# Side-chain recognition between a nanobody and AF_0905

Target, the UPF0292 protein AF_0905 of Archaeoglobus fulgidus: MEDYKPFFEAIDELKEKSENGWVVVVEGKKDVRSLRAIGVSGEIVVFTGYASTADTLKDRKVIILTDSDAKGMEIEKGLVEALKTYGKIPDVEIKRKIFSNVRKEISKVEEISAFYEKISGIEL

Starting binder, a 116-residue nanobody: QLQLVESGGGLVQAGGSLRLSCTASGSTLEAGWFRQGPGKEREFVAYISSSGSITYYADSVKGRFTISRDNAKNTLYLQMNSLKSEDTAVYYCAANIYYDPYGNVWGKGTRVTVSS

The site combined helices and loops of the target. Its nonpolar Trp22, Ile89 and Val92 lay among charged residues, including Glu16, Lys17, Lys61 and Glu93. The binder's Glu30 formed a salt bridge with Lys17, its Tyr47 lay against residues 89, 90 and 92, and its Tyr56 hydrogen-bonded to target Glu76. Numbering runs sequentially along each chain and follows no antibody convention. All structures and binding effects were evaluated by computation, and none was measured.

(1) The variant with arginine in place of binder Tyr99 was predicted to bind more avidly than the starting sequence. The tyrosine had made no lasting contact, and the arginine only grazed target Asn20. A positive charge near target Glu16 may have helped, but the direct contacts did not explain the gain. This variant became the parent sequence, the best so far and the basis for the next mutation.

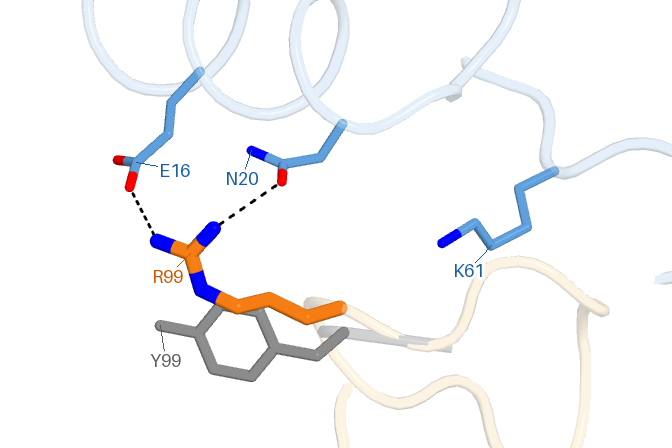
Arginine (new, orange) in place of Tyr99 (old, gray), with target Glu16, Asn20 and Lys61 in blue. In every panel, a dashed line is a polar contact in that particular model; only those that persist from model to model count as bonds in the text.

(2) Isoleucine in place of binder Thr28 yielded a binder computed to be equivalent to the parent sequence. Neither residue engaged the target steadily. Contacts elsewhere shifted both ways: binder Tyr47 gained a hydrogen bond to the target's Val92 backbone, for example, while binder Tyr56 lost its bond to Glu76. The parent sequence was retained.

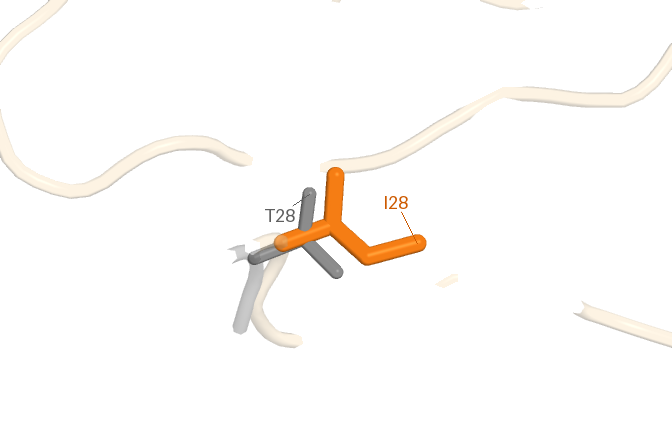
Isoleucine in place of Thr28, with no target residue near enough to draw.

(3) With glycine in place of binder Ser50, the modelled complex was looser than that of the parent sequence. The backbone hydrogen bond to target Glu93 survived, but binder Ser53 lost its hydrogen bond to that glutamate and Ile54 its packing against it. Binder Leu29 also left target Trp22. Glycine's flexibility may have unsettled the loop around Glu93, and serine was kept.

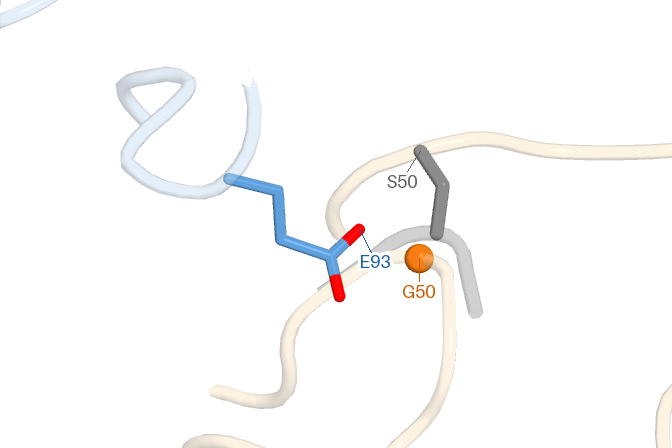
Glycine in place of Ser50, with target Glu93.

(4) The variant with isoleucine in place of binder Ala31 was expected to bind far less avidly than the parent sequence. Alanine had only brushed target Ile89, yet after the mutation the binder could not be placed reliably on the target. There was probably no room for a larger, branched side chain. Alanine stayed.

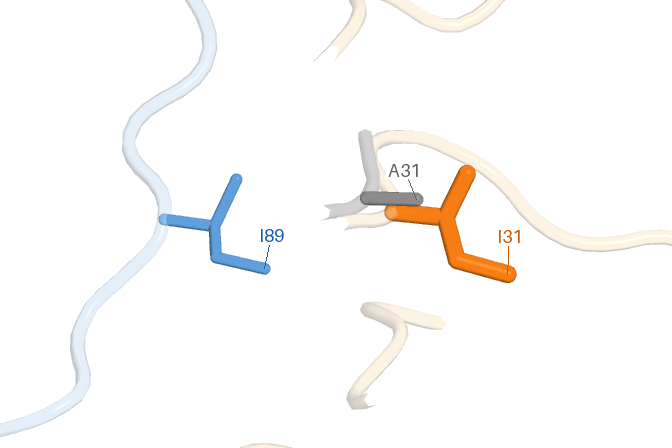
Isoleucine in place of Ala31, with target Ile89.

(5) Threonine in place of binder Ile97 yielded a slightly tighter binder in the prediction. Isoleucine had made glancing contact with target Trp22 and Lys61, whereas threonine hydrogen-bonded to Lys61 through both backbone and side chain. A smaller, less hydrophobic residue plausibly suited this charged neighbor. The mutation entered the parent sequence.

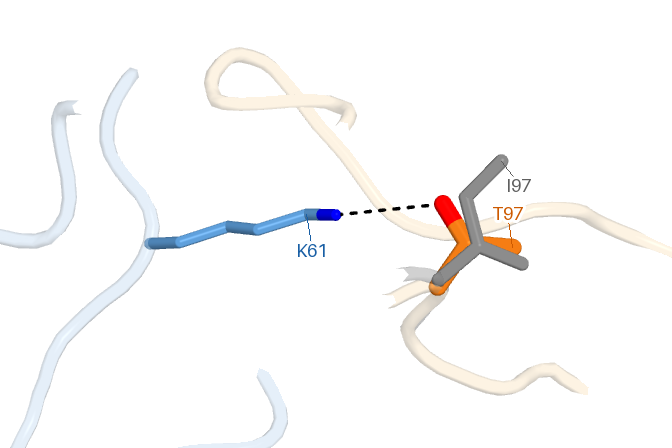
Threonine in place of Ile97, with target Lys61.

(6) The complex bearing arginine in place of binder Tyr98 was predicted to be about as tight as that of the parent sequence. Tyrosine had hydrogen-bonded to target Glu16 and rested against Glu16 and Lys17. Arginine exchanged these contacts for a salt bridge to Glu16, apparently an even trade, and was not adopted.

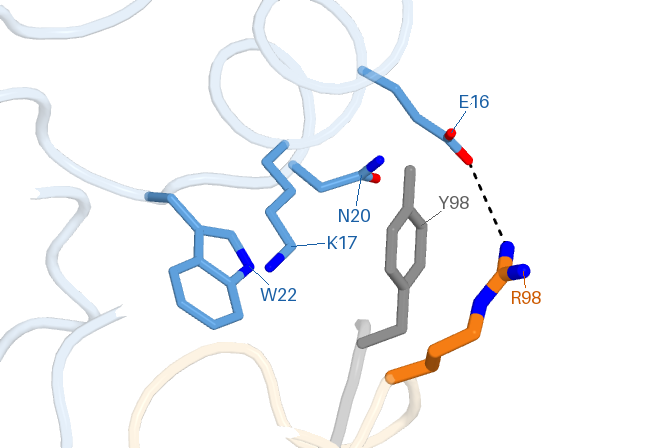
Arginine in place of Tyr98, with target Glu16, Lys17, Asn20 and Trp22.

(7) The variant with glutamine in place of binder Tyr98 was expected to bind about as well as the parent sequence. Its amide preserved a hydrogen bond to target Glu16, but the ring's packing disappeared, suggesting that the ring had brought little net benefit. The parent sequence was unchanged.

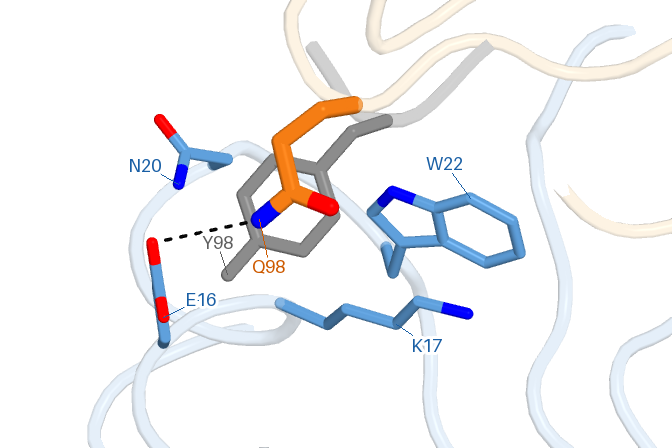
Glutamine in place of Tyr98, with target Glu16, Lys17, Asn20 and Trp22.

(8) Threonine in place of binder Asn104 gave predicted binding equivalent to that of the parent sequence. Asparagine had hydrogen-bonded to the backbone of target Gly87 and leaned on Ile89. Threonine merely skimmed these residues and Lys88, and binder Trp106 lost its contact with Gly87. These interactions thus seemed dispensable, although asparagine was retained.

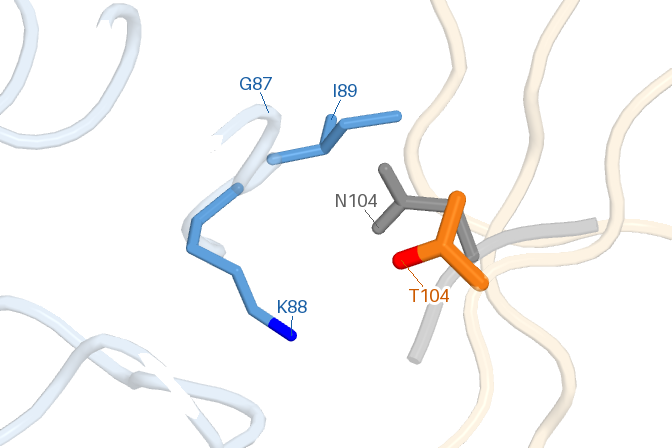
Threonine in place of Asn104, with target Gly87, Lys88 and Ile89.

(9) With isoleucine in place of binder Tyr98, the computed complex was far tighter than that of the parent sequence. The hydrogen bond to target Glu16 vanished, but isoleucine nestled against Glu16, Lys17 and Asn20, and its backbone hydrogen-bonded to Trp22 and Lys61. Binder Asn96 also gained packing against target Ile89. Charged side chains have hydrocarbon stems, and a compact aliphatic residue may have fitted these better than tyrosine, arginine or glutamine, letting the backbone approach. The mutation was carried forward.

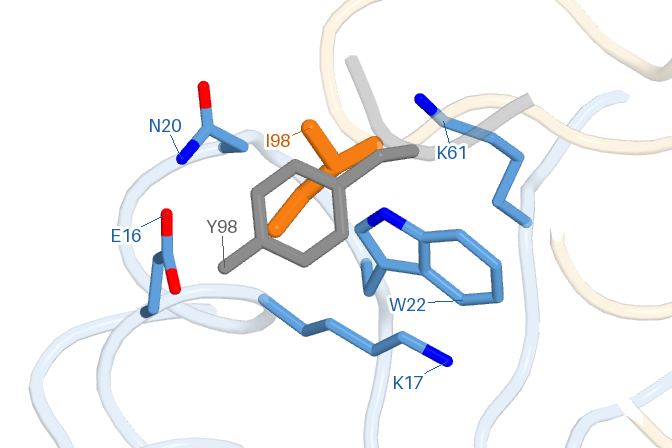
Isoleucine in place of Tyr98, with target Glu16, Lys17, Asn20, Trp22 and Lys61.

(10) The variant with glycine in place of binder Ser53 was predicted to bind about as avidly as the parent sequence. Serine's hydrogen bond to target Glu93 gave way to a faint contact, and some packing was lost elsewhere. New hydrogen bonds from binder Ser49 to Glu93 and from binder Tyr56 to target Arg96 may have compensated. Serine remained.

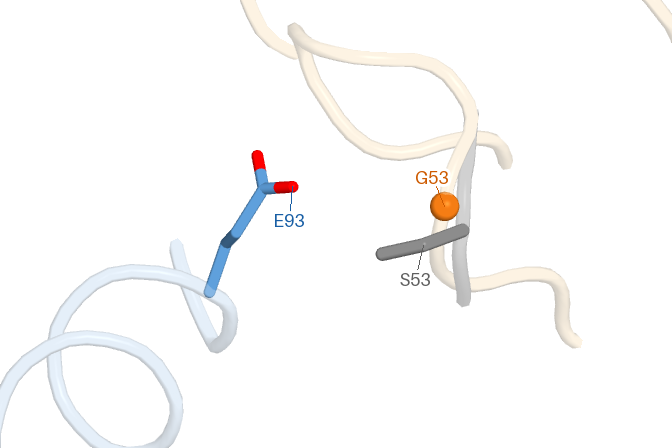
Glycine in place of Ser53, with target Glu93.

(11) Glycine in place of binder Thr97 yielded a binder modelled as comparable to the parent sequence. Threonine, by now bonded to target Lys61 only through its backbone, gave way to light contact with Trp22 and Lys61. Binder Ile98 lost its Lys17 packing and Trp22 hydrogen bond, while binder Asn104 gained a bond to target Lys88. The threonine hydroxyl therefore appeared inessential in this background, but glycine was not adopted.

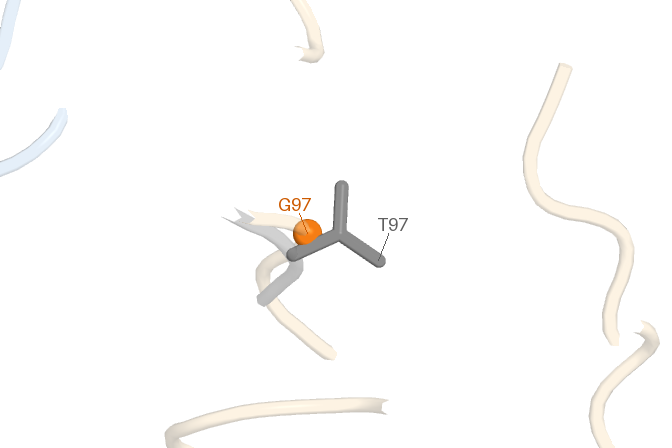
Glycine in place of Thr97, with no target residue near enough to draw.

(12) The complex bearing tryptophan in place of binder Asn96 was predicted to be far looser than that of the parent sequence. Asparagine had fitted against target Trp22 and Ile89 and hydrogen-bonded to the Ile89 backbone. With tryptophan, no dependable binding arrangement emerged, probably because the indole crowded a space suited to a small amide. The mutation was discarded.

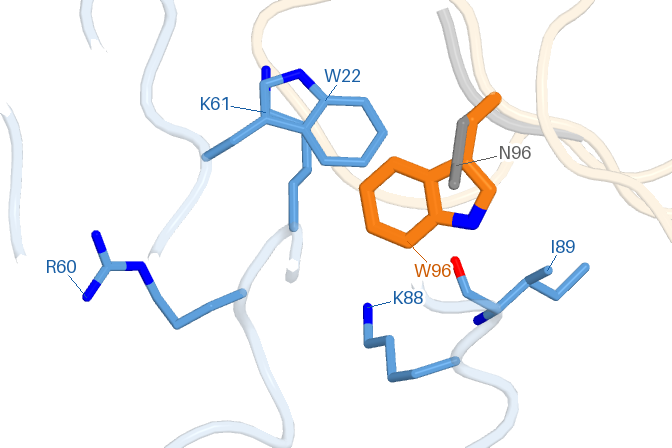
Tryptophan in place of Asn96, with target Trp22, Arg60, Lys61, Lys88 and Ile89.

(13) The variant with glycine in place of binder Leu29 was expected to bind far less avidly than the parent sequence. Leucine had lain against target Trp22, whereas glycine made no persistent contact. Packing of binder Asn96 against Ile89 and of Ile98 against Glu16 also lapsed. New hydrogen bonds to target Glu93 and Lys61 apparently could not replace this nonpolar contact, and leucine was kept.

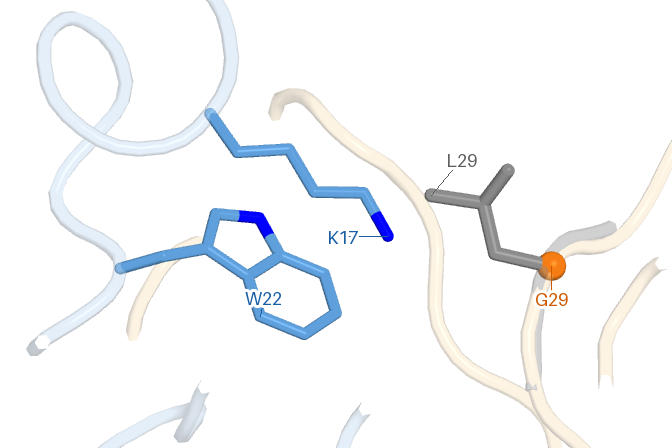
Glycine in place of Leu29, with target Lys17 and Trp22.

(14) Isoleucine in place of binder Thr28, applied to the current parent sequence, yielded slightly tighter predicted binding. Again neither residue held a steady contact with the target, so the contacts did not explain why a previously neutral mutation now gave a small gain. It was carried forward.

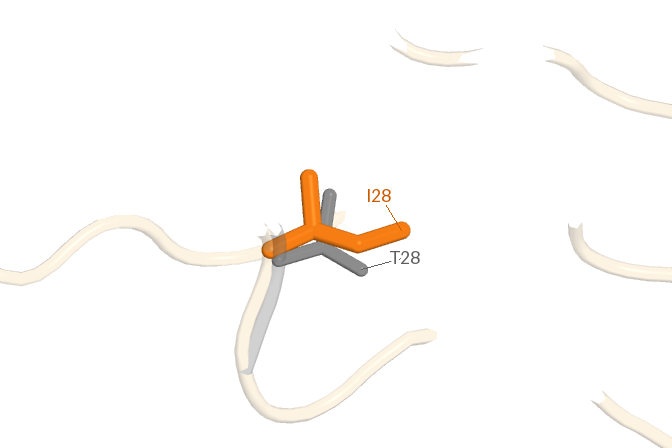
Isoleucine in place of Thr28, with no target residue within drawing range.

(15) With glycine in place of binder Tyr102, the modelled complex was about as tight as that of the parent sequence. Tyrosine had only skirted target Asp59, Arg60, Lys61 and Lys88, and glycine still grazed Asp59 and Lys61. Binder Arg99 gained a salt bridge to target Glu16 and a hydrogen bond to Asn20, without net benefit. The ring seemed peripheral, and the parent sequence stood.

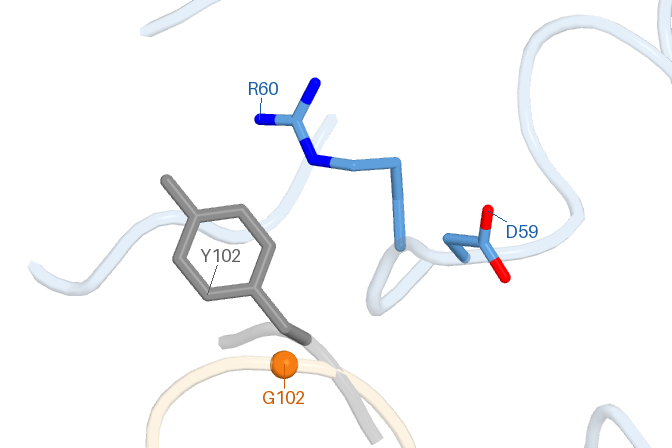
Glycine in place of Tyr102, with target Asp59 and Arg60.

The best design carried Ile28, Thr97, Ile98 and Arg99, and was predicted to bind far better than the starting nanobody, through a confidently modelled interface.

Final sequence: QLQLVESGGGLVQAGGSLRLSCTASGSILEAGWFRQGPGKEREFVAYISSSGSITYYADSVKGRFTISRDNAKNTLYLQMNSLKSEDTAVYYCAANTIRDPYGNVWGKGTRVTVSS

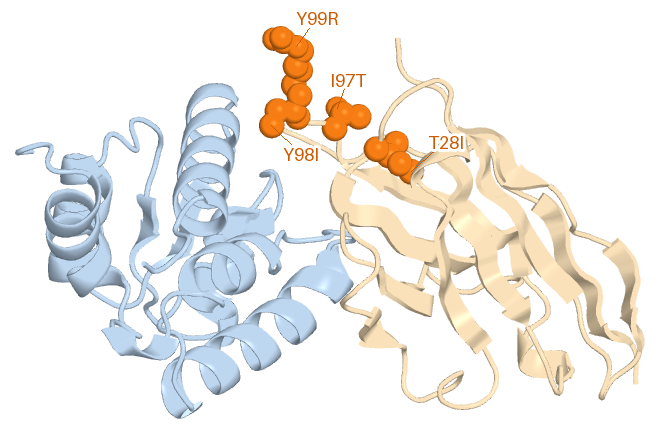
The final complex, with the target pale blue, the binder pale orange and the mutated side chains as orange spheres.

The predictions favored a close fit around target Trp22, Ile89 and the helix bearing Glu16 and Lys17. On the binder, this meant a hydrophobic leucine at 29, a small alanine at 31, a compact amide at 96 and, for the largest gain, isoleucine at 98. Backbone hydrogen bonds from binder Thr97, Asp100 and Pro101 held target Lys61, while a serine-rich loop engaged Glu93, with serine preferred to glycine at 50. Arginine at 99 was favored, as were, slightly, threonine at 97 and, in the later background, isoleucine at 28. Binder Glu30, Tyr47 and Tyr56 supplied further contacts but were never varied, and positions 53, 102 and 104 tolerated the substitutions tried. The changes to avoid, by these predictions, were added bulk at 31 or 96 and glycine at 29 or 50.